The chemical problem at this site is how to satisfy polar backbone and greasy side chains at once. The target, a eukaryotic peptidase S9 prolyl oligopeptidase catalytic domain-containing protein, presents a β-strand whose edge needs hydrogen-bond partners, with largely nonpolar surface on either side.

Target sequence: MGFADPSKIAAVGISHGGFLTTHLIGQAPDKFAAAAARNPVCNFALMVGTTDIPDWCYYEAFGNEAKSNYTAAPSAEHLALFYDKSPISHVSKVKAPTLMILGAKDLRVPITDGLQYARALKENGRAG

Starting minibinder, 64 residues: QSYLGGLSPEQLAVLKIVLKQYYPDFDEDDDDEVEEAMEKFIKDHDYIIIDVDNKVLILMDRLQ

Nothing here is measured in a lab; every structure and outcome is a computational prediction.

At the start, the binder's second strand pairs with target Thr98 through Leu102, while its second helix lies against target Ala34 to Ala36 and Pro97. Each variant is made from the best design so far, the parent.

## Variant 1: L59W

Binder Leu59, in the pairing strand, rests against target Leu99 and makes backbone hydrogen bonds with Met100 and Leu102. Against the parent, the L59W variant loses on predicted affinity and is dropped. No reliable bound arrangement emerges, so I can only infer that the indole is too bulky for this spot.

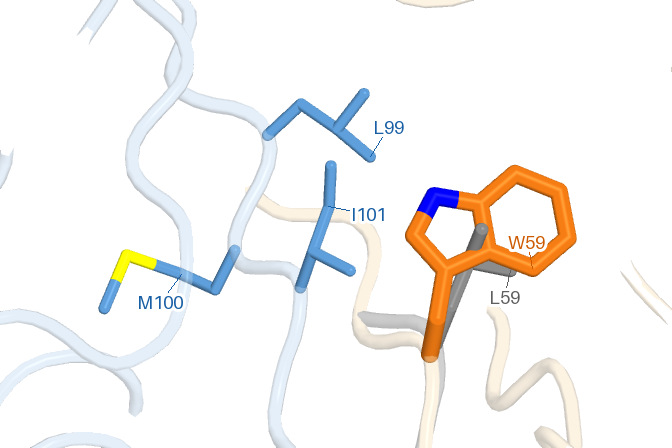
L59W beside target Leu99, Met100 and Ile101, with the old side chain gray, the new one orange and target residues blue. Dashes in these pictures mark polar contacts in a single prediction; the text goes by what most predictions agree on, which may be fewer bonds.

## Variant 2: V56L/M60R

On the strand's other face, binder Val56 touches target Leu121 and Lys122, and binder Met60 touches target Ile111. With V56L/M60R, the binder is expected to bind less avidly, so the parent stays. The complex is too uncertain to read. A charge beside nonpolar Ile111 could be costly, but this pair cannot separate the two effects.

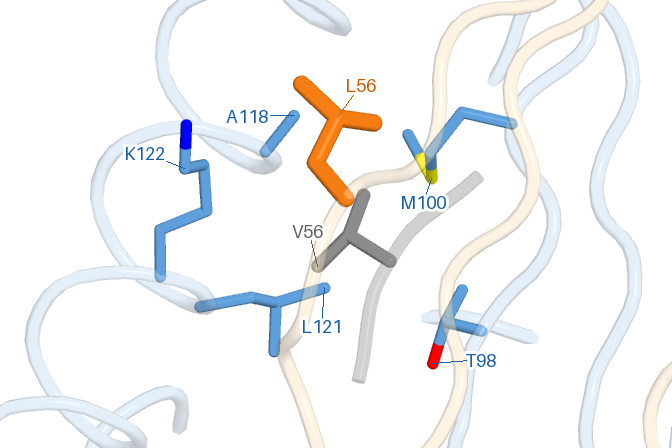
V56L, overlaid on the parent's pose, near target Thr98, Leu121 and Lys122.

## Variant 3: K55Q/L59V

Binder Lys55, in the loop before the pairing strand, hydrogen-bonds to the backbone of target Val94 and Thr98, while binder Leu59 meets target Leu99. Here's my read on K55Q/L59V: probably no real difference in predicted affinity, and neither is kept.

Gln55 trades target Val94 for the Ala96 backbone and touches Leu121. Val59 preserves the strand pairing but leans on target Ile101, and binder Met60 picks up target Leu102. A smaller aliphatic residue seems acceptable at 59, at least in this combination.

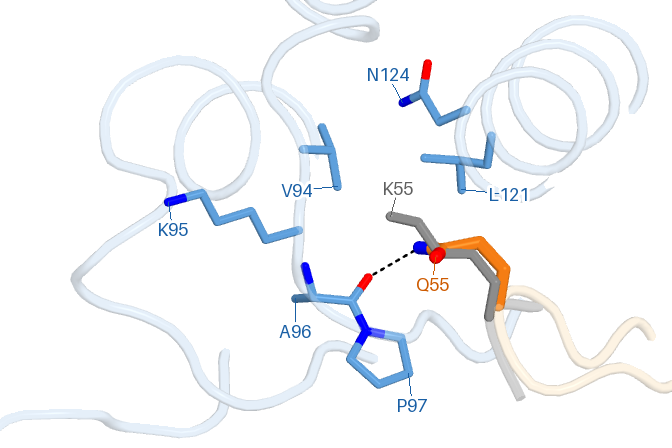
K55Q near target Val94, Ala96 and Leu121.

## Variant 4: K55N

This time binder Lys55, whose side chain reaches the target Val94 backbone, changes alone. Against the parent, K55N ties on computed affinity and is set aside. Asn55 keeps the main-chain bond to target Thr98 and finds the Leu121 backbone in place of Val94. The side chain's particular partner appears to matter little.

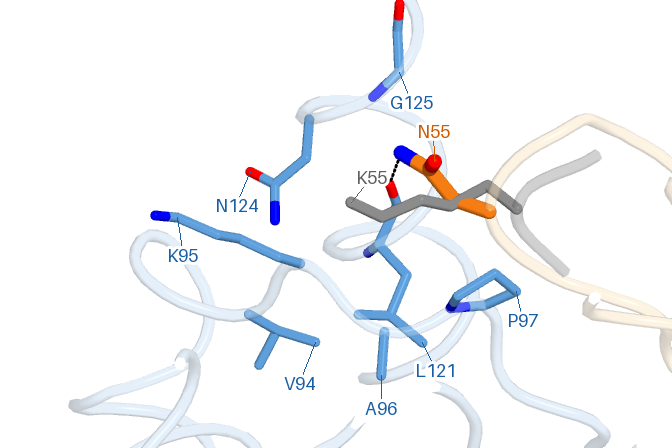
K55N among target Val94, Pro97 and Leu121.

## Variant 5: N54E

Binder Asn54 is a loop residue that only grazes target Pro97. With N54E, the modelled binder may well bind just as before, and the parent stands. Glu54 is equally peripheral, which probably leaves its new charge with little to act on.

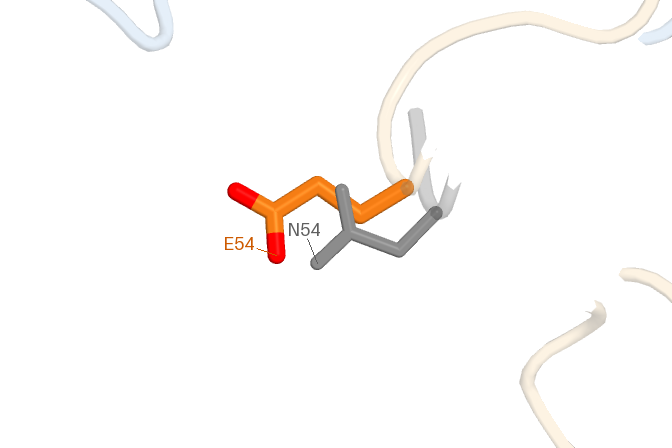
N54E, with no target residue near enough to draw.

## Variant 6: D61E

Binder Asp61 ends the pairing strand, touching target Gly103 and Ala104 and hydrogen-bonding to the backbone of Leu102 and Ala104. My read on D61E is a probable gain in predicted affinity, and it becomes the parent.

Glu61 retains those hydrogen bonds but no longer packs against Ala104. The additions are in the second helix, where binder Glu10 meets target Phe3, and binder Val18 and Tyr22 meet target Ile14. Perhaps the extra methylene lets the whole binder settle differently.

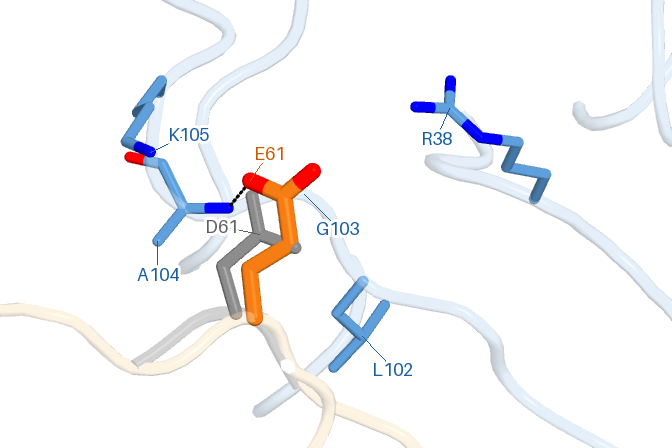
D61E near target Arg38, Gly103, Ala104 and Lys105.

## Variant 7: D53K

Binder Asp53, in the first strand, lies just within reach of target Lys122. Against the parent, D53K loses on modelled affinity and is discarded. Lys53 also hardly meets Lys122, and binder Glu61 even adds a hydrogen bond to the target Lys105 backbone, so the contacts don't explain the loss. Repulsion between Lys53 and Lys122 is plausible, since charges act at a distance.

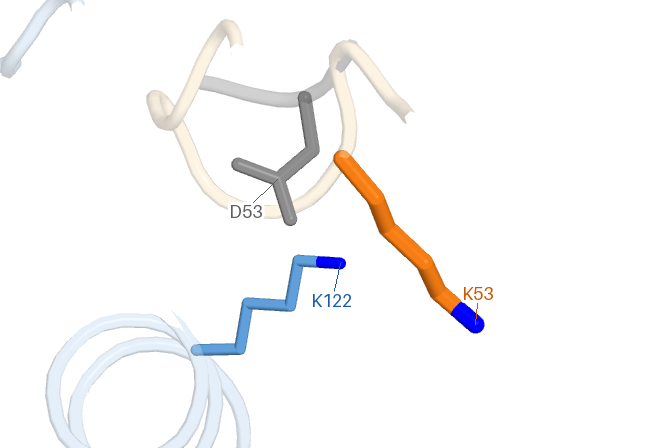
D53K beside target Lys122.

## Variant 8: L59R/E61W

Binder Leu59 covers target Leu99, binder Glu61 sits by target Gly103 and Ala104, and both take part in strand pairing. With L59R/E61W, the binder is predicted to bind far less avidly, and both are dropped. There is no trustworthy complex to inspect. Burying arginine's charge, crowding the strand's end with tryptophan, or both could be responsible.

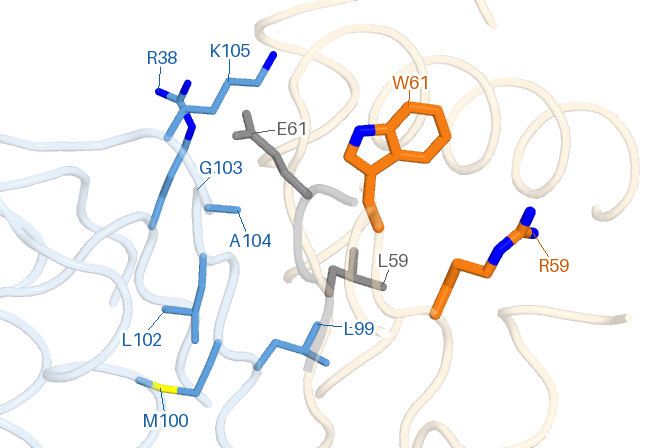
L59R/E61W with target Arg38, Leu99, Leu102 and Ala104.

## Variant 9: L59Q

Here binder Leu59, against target Leu99, gives way to a polar residue of similar size. My read on L59Q: probably a large loss in predicted affinity, so leucine stays. The binder finds no convincing placement. Bulk is an unlikely cause; more likely the amide would shed water without finding replacement hydrogen bonds.

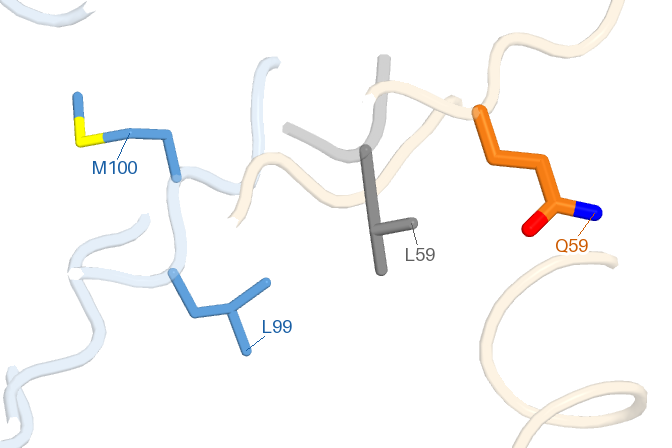
L59Q, superimposed on the parent's pose, beside target Leu99 and Met100.

## Variant 10: L59I

This substitution moves the branch point of binder Leu59, the neighbor of target Leu99. Against the parent, L59I ties on predicted affinity and is not adopted. Ile59 keeps the packing and strand pairing, while binder Glu61 gains a bond to the target Lys105 backbone. Taken together, the variants at 59 suggest a need for a modest aliphatic group, with some freedom in shape.

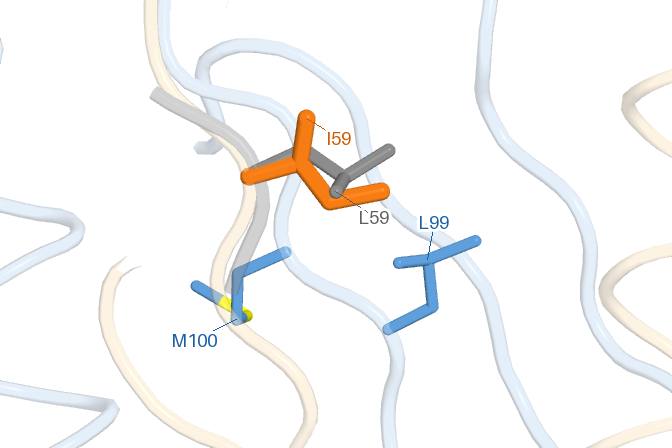
L59I next to target Leu99 and Met100.

## Variant 11: Q11L/K55N

Binder Gln11, in the second helix, touches target Pro97. In this parent, binder Lys55 pairs with the target Thr98 backbone and contacts Gly125. With Q11L/K55N, the modelled binder may well bind more avidly, and both carry forward.

Leu11 spreads across target Pro97, Thr98 and Leu99, while Asn55 keeps its backbone bond and meets Pro97. Binder Val18 and Phe41 gain target Leu99 and Ile101 respectively, though binder Tyr22 leaves target Ile14. Because K55N alone is neutral on an earlier parent, I suspect leucine's nonpolar packing contributes more.

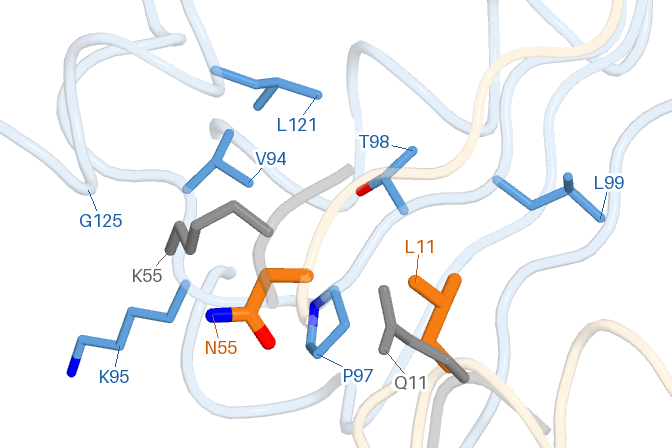
Q11L/K55N around target Pro97, Thr98 and Leu99.

## Variant 12: L11S

Binder Leu11, lying over target Pro97 to Leu99, becomes a small polar residue. Here's my read on L11S: probably a steep fall in computed affinity, and it is rejected. No dependable pose remains. Serine presumably cannot cover the nonpolar patch that leucine shields from water.

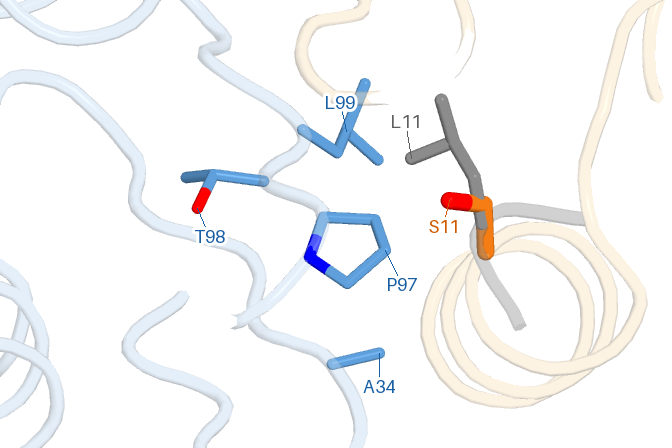
L11S near target Ala34, Pro97, Thr98 and Leu99.

## Variant 13: L11F

Now an aromatic ring replaces binder Leu11 over target Pro97, Thr98 and Leu99. Against the parent, L11F loses on predicted affinity, so Leu11 remains. Phe11 reaches the same residues, but binder Asn55 loses target Pro97 as binder Val56 gains target Leu121. The larger, flat ring may shift the neighboring loop, which suggests that shape matters here along with hydrophobicity.

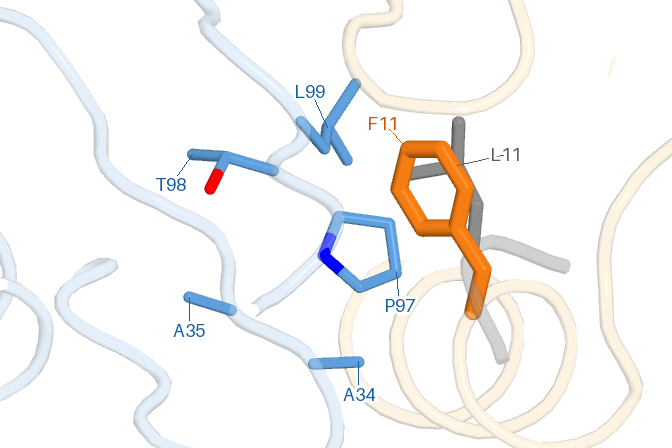
L11F near target Ala34, Ala35, Pro97 and Leu99.

## Variant 14: I58V

Binder Ile58 points from the pairing strand toward target Met100, Leu102 and Ala118. With I58V, the binder is expected to bind more avidly, giving a new parent. Val58 keeps Met100 and Leu102 but lets go of Ala118, so the contacts offer no clear explanation. Removing a methyl group may ease crowding against the target's helix.

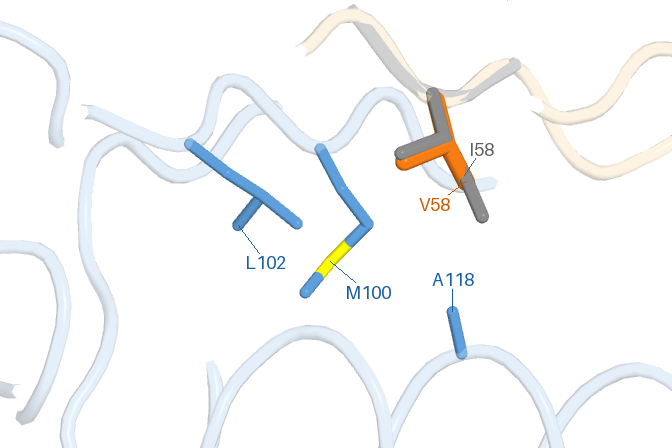
I58V facing target Met100, Leu102 and Ala118.

## Variant 15: D51E

Binder Asp51, in the first strand, lies against target Lys122 and forms a salt bridge with it. I read D51E as probably making no real difference to predicted affinity, and Asp51 stays. Glu51 keeps the bridge, although binder Val56 loses touch with that lysine. A flexible lysine can presumably accommodate either length of acid.

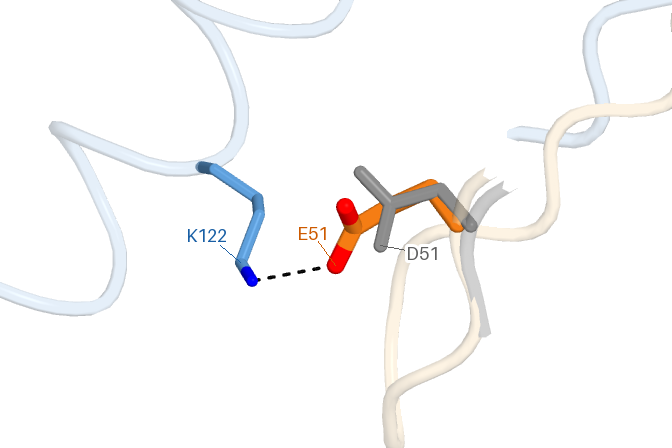
D51E alongside target Lys122.

## Variant 16: L15F/V56L

Binder Leu15, in the second helix, only brushes target Leu99, and binder Val56 contacts target Lys122. Against the parent, L15F/V56L ties on modelled affinity and is not kept.

Phe15 now rests on target Leu99, Leu56 spans target Thr98, Leu121 and Lys122, and binder Val58 reaches target Ala118. However, binder Val18 loses target Leu99. The tie could reflect either neutral substitutions or opposing effects.

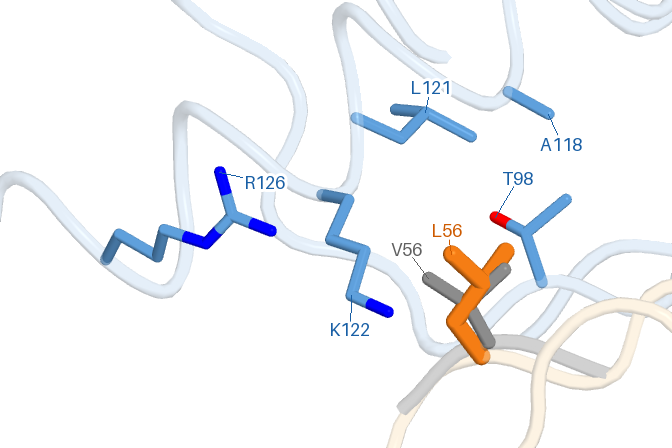
V56L with target Thr98, Ala118, Leu121 and Lys122.

## Variant 17: V56L

Binder Val56, against target Lys122, now changes by itself. With V56L, the prediction is that the binder may well bind more avidly, and the substitution is kept. Leu56 adds target Thr98 and Leu121, and binder Glu61 regains its packing on target Ala104.

The longer side chain seems to fill the space between the target's strand and helix. This implies that L15F offsets the benefit in variant 16. It also casts suspicion on M60R in variant 2, although that parent differs.

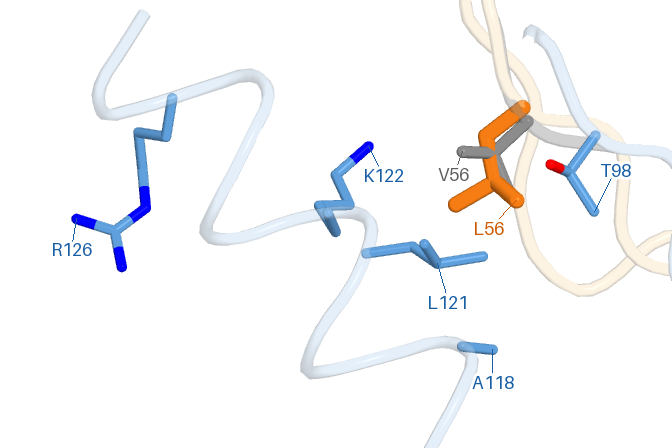
V56L near target Thr98, Leu121, Lys122 and Arg126.

## Variant 18: V14W

Binder Val14, in the second helix, sits on target Ala34 and Ala35. Here's my read on V14W: probably a large loss in predicted affinity, so the parent holds.

Trp14 additionally reaches target Phe3, Ala10, Val12 and Ala36 and hydrogen-bonds to the Ala35 backbone, and binder residues 53, 55 and 56 also gain contacts. Yet binder Glu10 loses target Phe3 and Ala33, and binder Leu11 loses target Thr98. The indole may wedge the helix out of position, so touching more residues need not mean fitting better.

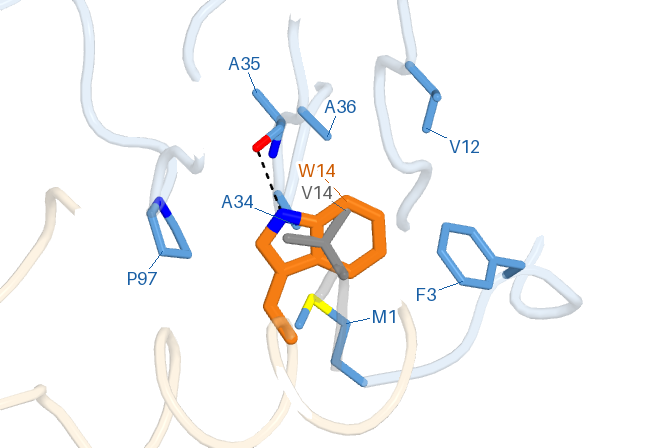
V14W among target Phe3, Val12, Ala34, Ala35 and Ala36.

## What this target wants

The best design overall is variant 17, carrying Q11L/K55N/V56L/I58V/D61E. Its interface is confidently modelled, and it is predicted to bind far better than the start.

Final sequence: QSYLGGLSPELLAVLKIVLKQYYPDFDEDDDDEVEEAMEKFIKDHDYIIIDVDNNLLVLMERLQ

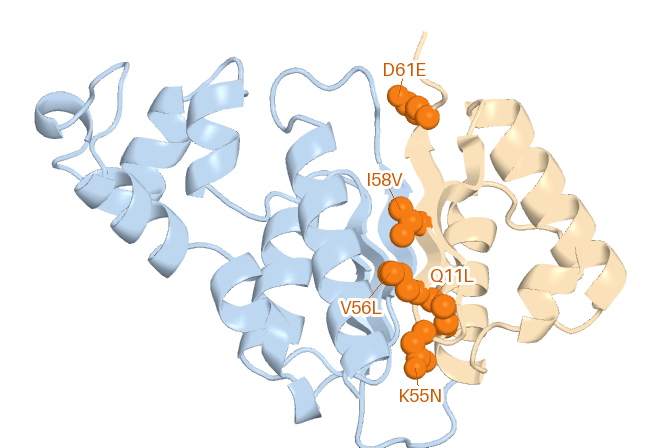
The final complex, with the target pale blue, the binder pale orange and side chains that differ from the start as orange spheres.

The predictions favor a binder whose residues 55, 57, 59 and 61 pair through their backbone with target Thr98, Met100 and Leu102, supported by aliphatic side chains of suitable size. On one face, binder position 59 takes leucine or isoleucine against target Leu99. On the other, leucine is favored at binder position 56 and valine at 58, with Met60 covering target Leu102 and Ile111.

In the binder's second helix, the predictions favor leucine at 11 and compact valine over tryptophan at 14. Near target Lys122, they accept either acid at binder position 51 and prefer aspartate to lysine at 53. Glutamate is preferred to aspartate at 61, while loop positions 54 and 55 tolerate the polar replacements tried.

The things to avoid in the binder, by these predictions, are polar side chains at 11 and 59, large aromatics at 11, 14 and 59, and added positive charge near target Lys122.